# Shaping a nanobody against PTPN20

The target is human tyrosine-protein phosphatase non-receptor type 20 (PTPN20).

Target sequence: IMQEFMALELKNLPGEFNSGNQPSNREKNRYRDILPYDSTRVPLGKSKDYINASYIRIVNCGEEYFYIATQGPLLSTIDDFWQMVLENNSNVIAMITREIEGGIIKCYHYWPISLKKPLELKHFRVFLENYQILQYFIIRMFQVVEKSTGTSHSVKQLQFTKWPDHGTPASADSFIKYIRYARKSHLTGPMVVHCSAGIGRTGVFLCVDVVFCAIVKNCSFNIMDIVAQMREQRSGMVQTKEQYHFCYDIVLEV

Starting nanobody, numbered sequentially along the chain: EVQLVESGGGVVQPGGSLRLSCAASGFTVREYELYWYRQAAGIERELIASITYGGSTNYADSVKGRFTISRDNSENTMYLQMNSLRAEDTGLYYCVKGYRSYYDERYHLDHWGQGTLVTVSS

A model of the two together, with the target as the first chain:
């Protein structure tokens, strides 16, 4: 496990970050040093505008698993975030962070606060239709309406609230149930997954989801290969050796 | 691009008050750690106040209890309220924007304004 992680860390991947480094785009990044590769970034609209988000395609046993890995939205990027979700026809958002952790803002509250008042965006209106608070994650059902056409799109957001400020969860059970519920909820488009930076907890989610799907299909899997594929498409996926070890810990518990 | 424009400096008597403003463009002040630095003649720039991403404030010992940093997110502007001014508060006051680095877990100084002069003289 340790030797595998060190090998992943030493691998130099050729890729450029020109779009995220443009002066006009730098303030759209939550962290200056966490950027999508130009080749895999998610474009917005026909002008291919910038958002800090990456397409991730993981292949295992001939099956392709499709995700968008992204940062926690900033106040200034909320419109862009919802545009991305709608343009990619995604129906699931997996949020693996609280808005504030240890007194630090990890992600802006990008959804409507109450059932009564929608979130008004430039091109969209987002309604909170229903929510359910569980012990370890919150389920929110949104209806997103495009103002120009009246077309609507249903989105389920799943916010995992029990990831510790430091390290990884002591017990994998709650996170396993969260991932299984997210996969079960998926209907259309890539699953949108984010934490604060969109690389650490997000990487663990993607890895474990692919492994669970492989187990269901009675297929082989290789965690090192899955993480290597992710890192080719978004730099630094599964950030720490503790997170990498946690991927193995979760698989052993299943 | 990112711009920071300070205003509100001037000449004031000891014991007086001034409020400095820093109008920001090219970024949202709520989303960044922001700073006031001052530079007196012949001295290195000194950090005098900061306001974090989450709204927590910190002050140099020399200004604690006299200066208050704040921001108005609707105006995209940062302020420094300076009360009970002293001759040693004379200097050029800079508004500074930081940026977040994920891997070193620190804010770094990014952009500086041109400064606004405060002169405290009897």
């Amino acid at each position: 496990i340790m030797q595998e992680f060190m090998a992943l860390e030493l691998k130099n991947l050729p890729g450029e970050f020109n779009s995220g480094n443009q002066p006009s785009n730098r303030e759209k990044n939550r962290y200056r040093d966490i950027l999508p590769y130009d080749s895999t970034r998610v474009p917005l609209g026909k002008s291919k505008d910038y958002i800090n988000a990456s397409y991730i395609r993981i292949v295992n046993c001939g099956e392709e698993y499709f995700y968008i890995a992204t940062q926690g939205p900033l106040l200034s990027t909320i419109d862009d975030f919802w545009q991305m979700v709608l343009e990619n026809n995604s129906n699931v958002i997996a949020m693996i962070t609280r808005e504030i952790e240890g007194g630090i803002i990890k992600c802006y509250h990008y959804w409507p606060i109450s059932l009564k008042k929608p979130l008004e965006l430039k091109h969209f209106r987002v309604f909170l239709e229903n929510y359910q608070i569980l012990q370890y994650f919150i389920i929110r059902m949104f209806q997103v309406v495009e103002k120009s056409t009246g077309t609507s799109h249903s989105v389920k957001q799943l916010q995992f609230t029990k990831w510790p400020d430091h390290g990884t969860p002591a017990s994998a059970d709650s996170f396993i149930k969260y991932i299984r519920y997210a996969r079960k909820s998926h209907l259309t488009g890539p699953m949108v997954v984010h934490c604060s930076a969109g690389i650490g907890r997000t990487g663990v989610f993607l890895c474990v989801d692919v492994v669970f799907c492989a187990i269901v299909k009675n297929c082989s899997f290789n965690i090192m290969d899955i993480v290597a594929q992710m890192r080719e498409q978004r730099s630094g996926m599964v950030q720490t050796k503790e997170q990498y070890h946690f991927c193995y810990d979760i698989v052993l518990e299943v | 691009e990112v711009q920071l424009v300070e205003s509100g400096g001037g000449v004031v008597q000891p014991g007086g008050s001034l409020r400095l403003s820093c109008a920001a463009s090219g970024f949202t002040v709520r989303e960044y750690e922001l700073y006031w630095y001052r530079q007196a003649a012949g001295i290195e720039r000194e950090l005098i106040a900061s306001i974090t991403y989450g709204g927590s404030t910190n002050y140099a010992d020399s200004v604690k209890g006299r200066f208050t940093i704040s921001r108005d997110n609707s105006e995209n502007t940062m302020y420094l309220q300076m009360n009970s001014l002293r001759a040693e508060d004379t200097g050029l006051y800079y508004c500074v924007k930081g940026y977040r680095s994920y891997y070193d877990e620190r804010y770094h100084l990014d952009h500086w304004g041109q400064g606004t002069l405060v002169t405290v003289s009897s």

All structures here are computed, so every effect on binding is a prediction rather than a measurement.

## CDR loops around target E27 and D33

Q: Would the binder substitutions F27->Y, Y103->F and D110->E help or hurt the interaction?

A: Hurt, by prediction, so the starting design remains our reference. There, binder F27 rests against target E27, Y103 contacts target D33 and I34, and D110 forms a salt bridge with target R32. The candidate cannot be placed reliably, leaving the loss unexplained.

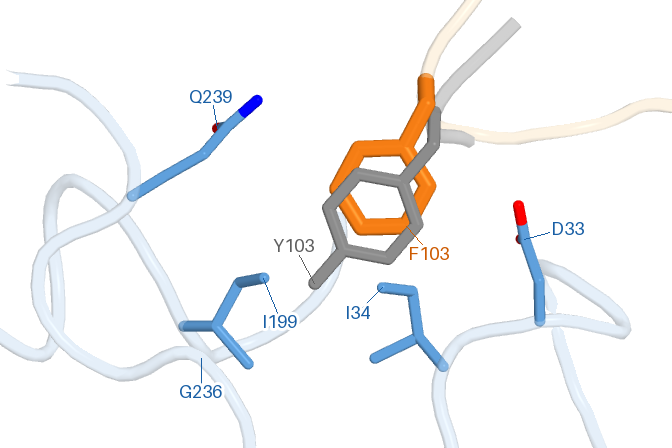
Y103->F (old side chain gray, new orange) near target D33, I34 and Q239 (blue). Each close-up shows one of several predicted models, with close polar atoms joined by dashes; the discussion ignores those that don't recur across predictions.

Q: What's the likely effect of binder R30->L, Y32->W and Y53->S?

A: Likely a large gain in binding, and this candidate becomes the reference. W32 trades hydrogen bonds to target E27 for packing, which binder K97 joins. S53 gives up a hydrogen bond to target R30 and only grazes target I105, while L30 makes no lasting contact. No single substitution can take the credit.

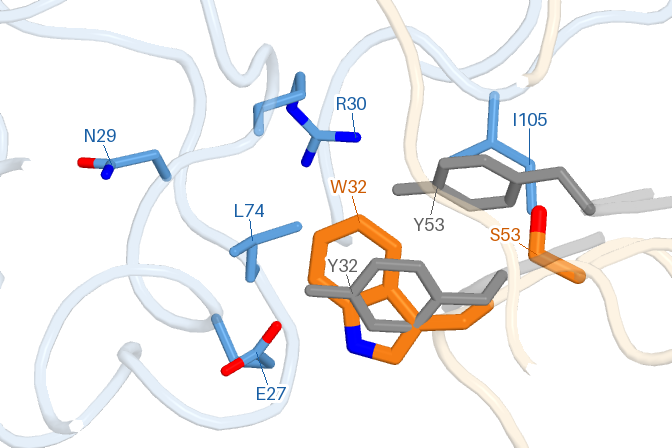
Y32->W and Y53->S with target E27, R30 and I105.

Q: Do W32->Y, Y99->W and Y107->W favour or disfavour binding?

A: They disfavour predicted binding. Y32 restores the hydrogen bonds to target E27, but packing there by binder positions 32 and 97 disappears, which may be the cost. In CDR3, W99 lies against target R32 as tyrosine does, and position 107 stays unengaged.

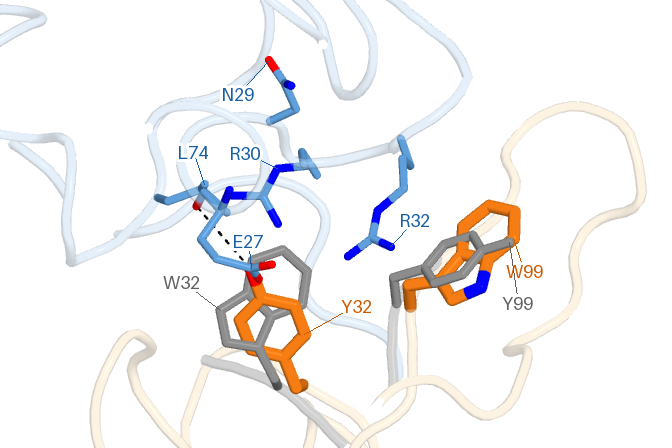
W32->Y and Y99->W with target E27 and R32.

Q: Do W32->H, Y99->Q, R100->F and Y103->N compromise binding relative to the reference?

A: Yes, the predicted loss is large. H32 hydrogen-bonds to target E27, Q99 to the backbone of target R26 and N29, and N103 to target D33. Yet F100 loses target I104, and N103 loses target I34. Perhaps the new polar contacts, which compete with water, cannot repay the lost packing.

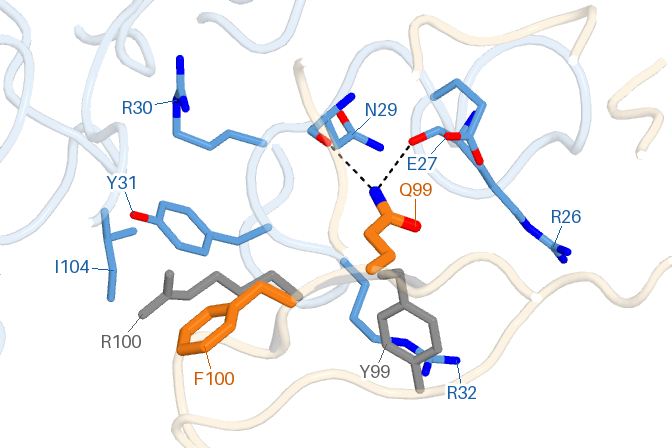
R100->F and Y99->Q with target R26, N29, Y31, R32 and I104.

Q: Would T28->I, L30->R and W32->Y, all in CDR1, help or hurt?

A: Hurt, according to the prediction. I28 settles against target L75 and S76, which threonine only brushes, and binder R30 reaches target Y108. However, binder positions 32 and 97 again stop packing against target E27, possibly outweighing those additions.

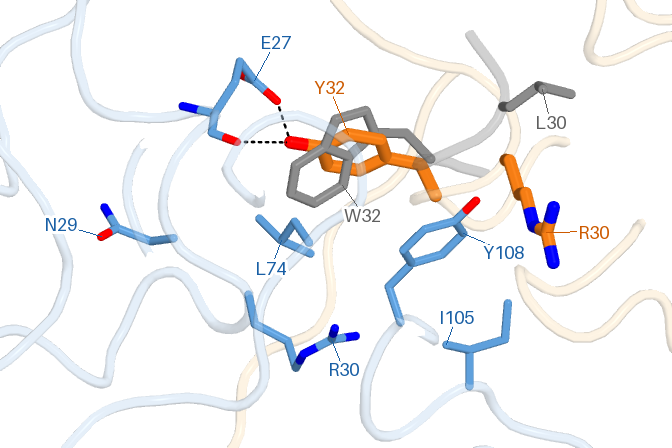
W32->Y and L30->R with target E27 and Y108.

Q: What's the likely effect of E31->M, Y99->Q, Y102->W and Y103->L?

A: Likely a loss in binding. Methionine keeps contact with target L74 and L75 but lacks glutamate's hydrogen bonds to target L75 and S76. Q99 adds bonds to the target backbone, W102 exchanges target I199 for S196, and L103 retains target I34. Binder S101 also loses its bond to target D33, so broken hydrogen bonds are a plausible cause.

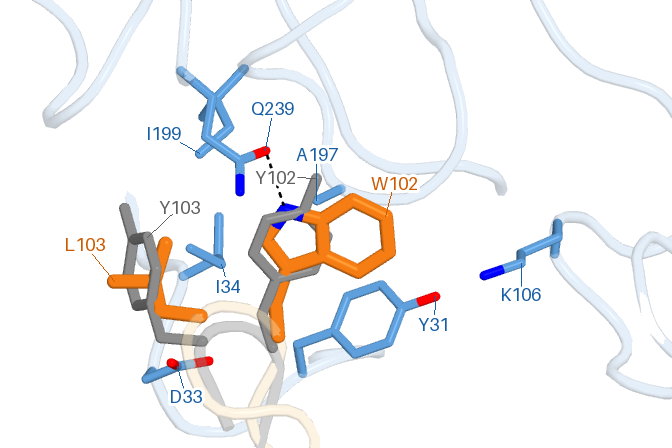
Y102->W and Y103->L with target Y31, D33, I34, I199 and Q239.

Q: Do W32->Y and G98->D favour or disfavour binding?

A: They strongly disfavour computed binding. Y32 scarcely reaches target E27, and binder E31 stops packing against target L75. Neither glycine nor aspartate at 98 holds the target, so the added bulk and charge may act indirectly by disturbing the loops.

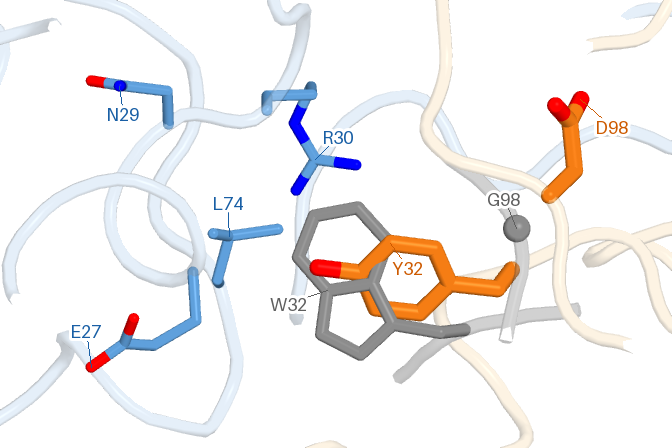
W32->Y and G98->D with target E27, N29 and L74.

## CDR2, the CDR1 edge and neighbouring positions

Q: Do W32->Y, T52->R, S53->D, G54->S and Y107->W compromise binding relative to the reference?

A: No, they bring a large predicted improvement, and all enter the new reference. D53 now packs against target I105, and binder R100 leaves target I104 to hydrogen-bond with the I105 backbone. Here Y32 both packs against target E27 and bonds to its backbone. S54 touches the target lightly, while R52 and W107 stay unengaged. A better fit around I105 may explain the gain, though no substitution is isolated.

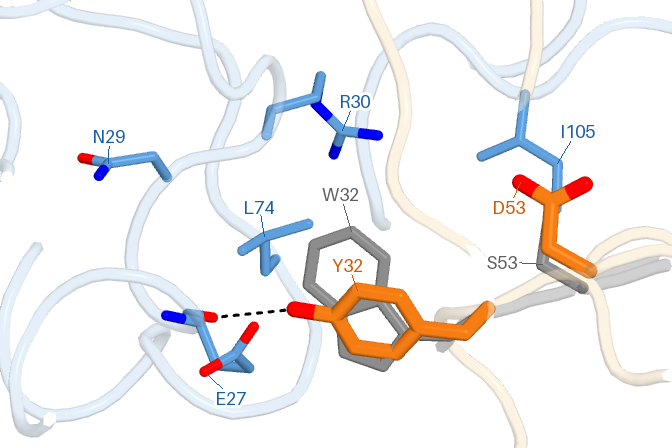
W32->Y and S53->D with target E27 and I105.

Q: Would L30->R, E33->H, S54->R and S101->T help or hurt?

A: Neither, really: predicted binding is similar, and the reference stands. Binder R30 engages target L75 and Y108, and R54 spreads over target I100, G103 and I105. T101 trades a hydrogen bond to target D33 for packing, while position 33 stays unengaged. More contacts need not mean a better design.

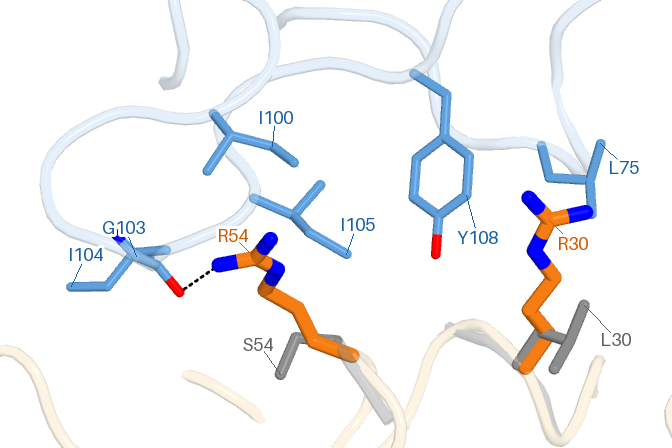
S54->R and L30->R with target L75, I100, G103, I105 and Y108.

Q: What's the likely effect of T28->I and L30->R on their own?

A: Likely no real change. Glancing contacts become packing, I28 against target L75 and S76 and binder R30 against target Y108. Meanwhile, binder F27 and Y32 lose contacts with target E27, suggesting that CDR1 gains on one side what it surrenders on the other.

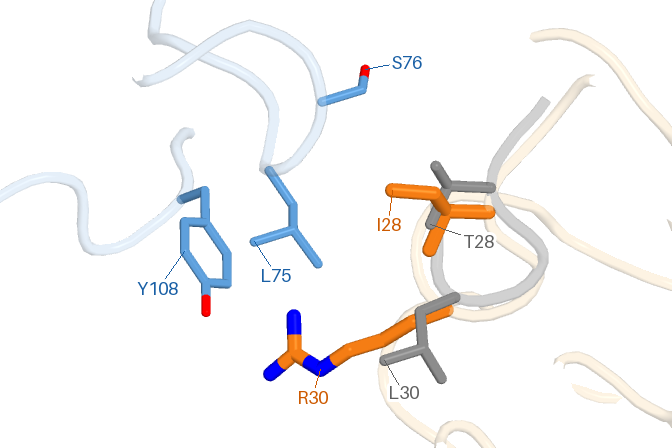
T28->I and L30->R with target L75, S76 and Y108.

## CDR3 and the interface rim

Q: Do S54->T, S101->T and R106->K favour or disfavour binding?

A: They are predicted to do neither. T54 fits more closely against target I105, but binder R100 loses its bond to that residue's backbone, along with a potentially repulsive approach to target R30. T101 again packs against target D33 without serine's hydrogen bond, and position 106 stays unengaged.

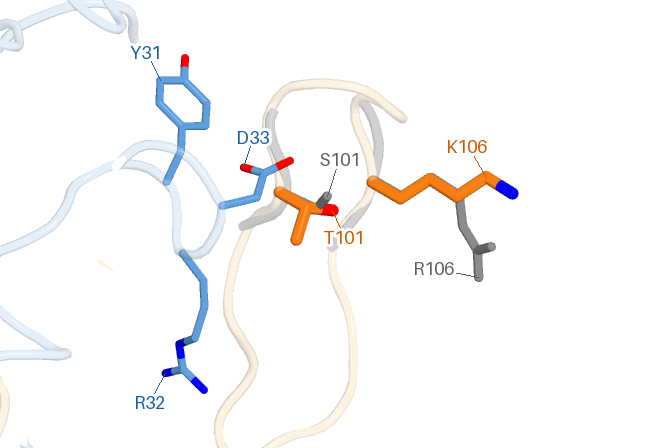
S101->T and R106->K with target Y31, R32 and D33.

Q: Do binder E33->H, R52->T and R106->K compromise binding relative to the reference?

A: No, they give a slight predicted improvement, making this candidate the reference. None of these positions holds the target steadily before or after, so direct contacts do not explain the gain.

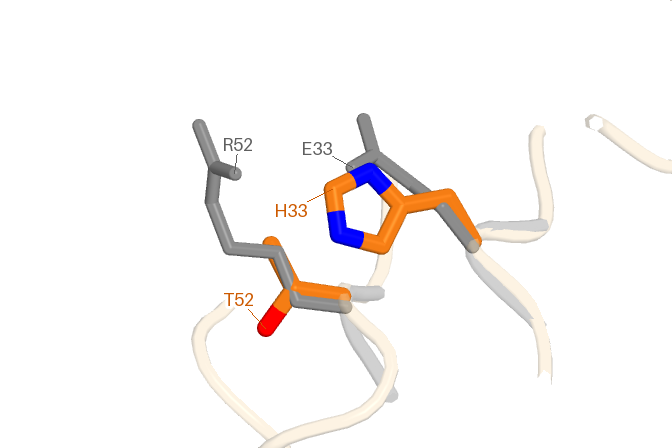
E33->H and R52->T, with no target residue close enough to draw.

Q: Would S54->T, S101->T and H111->V help or hurt?

A: Neither, really, by prediction. Serine and threonine at 54 both rest against target I105, and neither residue at 111 makes lasting contact. T101 again swaps its bond to target D33 for packing, while binder Y103 gains target I199, perhaps compensating.

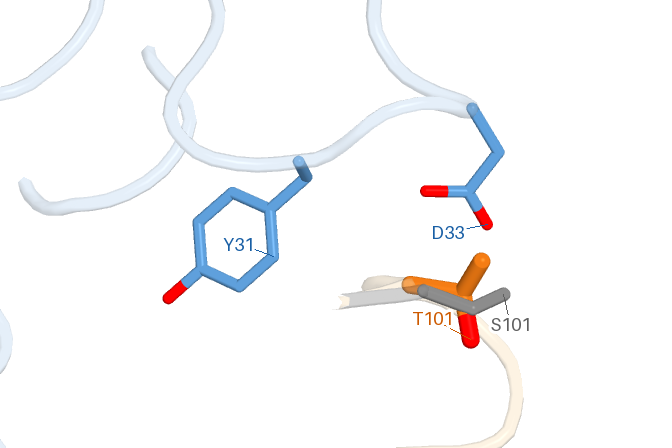
S101->T with target Y31 and D33.

Q: What's the likely effect of Y32->H, S54->F and Y99->D?

A: Likely a loss in binding. F54 adds target I100 to its contacts, and D99 forms a salt bridge with target R26 while staying against target R32. H32 hydrogen-bonds to target E27, but neither it nor binder K97 packs there. That packing, or the aromatic ring at 99, may matter more than the new charge pair.

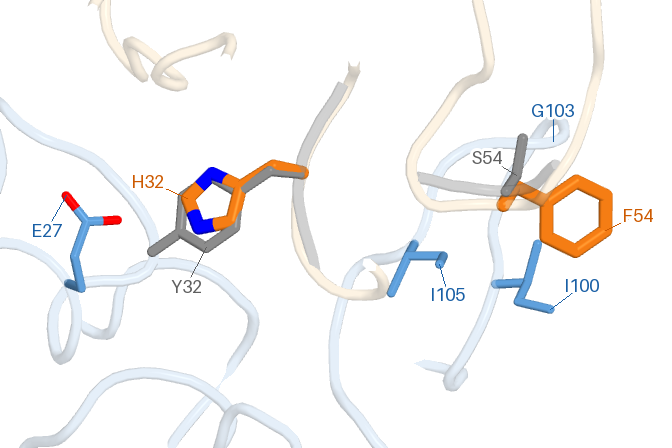
S54->F and Y32->H with target E27, I100 and I105.

## The whole interface

The best design is the candidate that adds E33->H, R52->T and R106->K. It is predicted to bind far better than the start, with a confidently modelled interface. Its net substitutions are R30->L, E33->H, Y53->D, G54->S, R106->K and Y107->W.

Final sequence: EVQLVESGGGVVQPGGSLRLSCAASGFTVLEYHLYWYRQAAGIERELIASITDSGSTNYADSVKGRFTISRDNSENTMYLQMNSLRAEDTGLYYCVKGYRSYYDEKWHLDHWGQGTLVTVSS

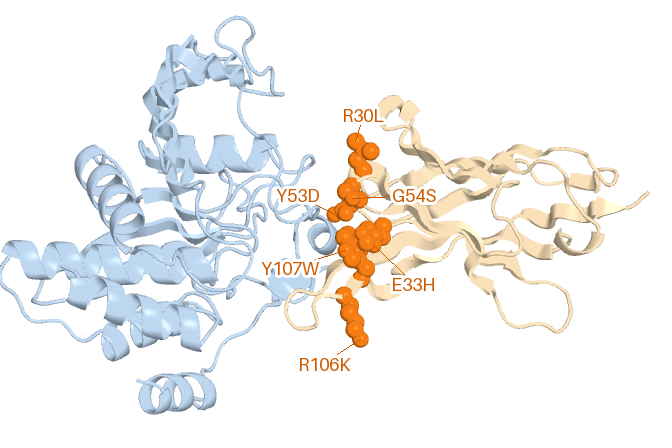
The final complex, with the target pale blue, the binder pale orange and side chains that differ from the start as orange spheres.

The predictions favour keeping the binder's CDR3 core. Aromatic Y99 lies against target R32, R100 pairs with that residue's backbone, and acidic D110 meets its charge. Positions 101 to 103 hydrogen-bond to target D33, although threonine is tolerated at 101. Y102 supplies a ring that packs among target Y31, I34, A197 and I199, and it also bonds to target Q239.

In CDR1, they favour a hydrogen-bond acceptor, E31, beside target L75 and S76. Position 32 suits a large aromatic that packs against target E27 alongside positively charged binder K97, with the choice of tryptophan or tyrosine apparently depending on the surrounding loops. In CDR2, compact D53 and S54 suit the surface at target I105, and larger residues at 54 show no evident advantage.

The predictions argue against histidine at 32, aspartate at 98, glutamine or aspartate at 99, and replacing binder E31 or Y103, though each appears only alongside other substitutions. Above all, they favour preserving the packing around target E27 over adding contacts at the rim.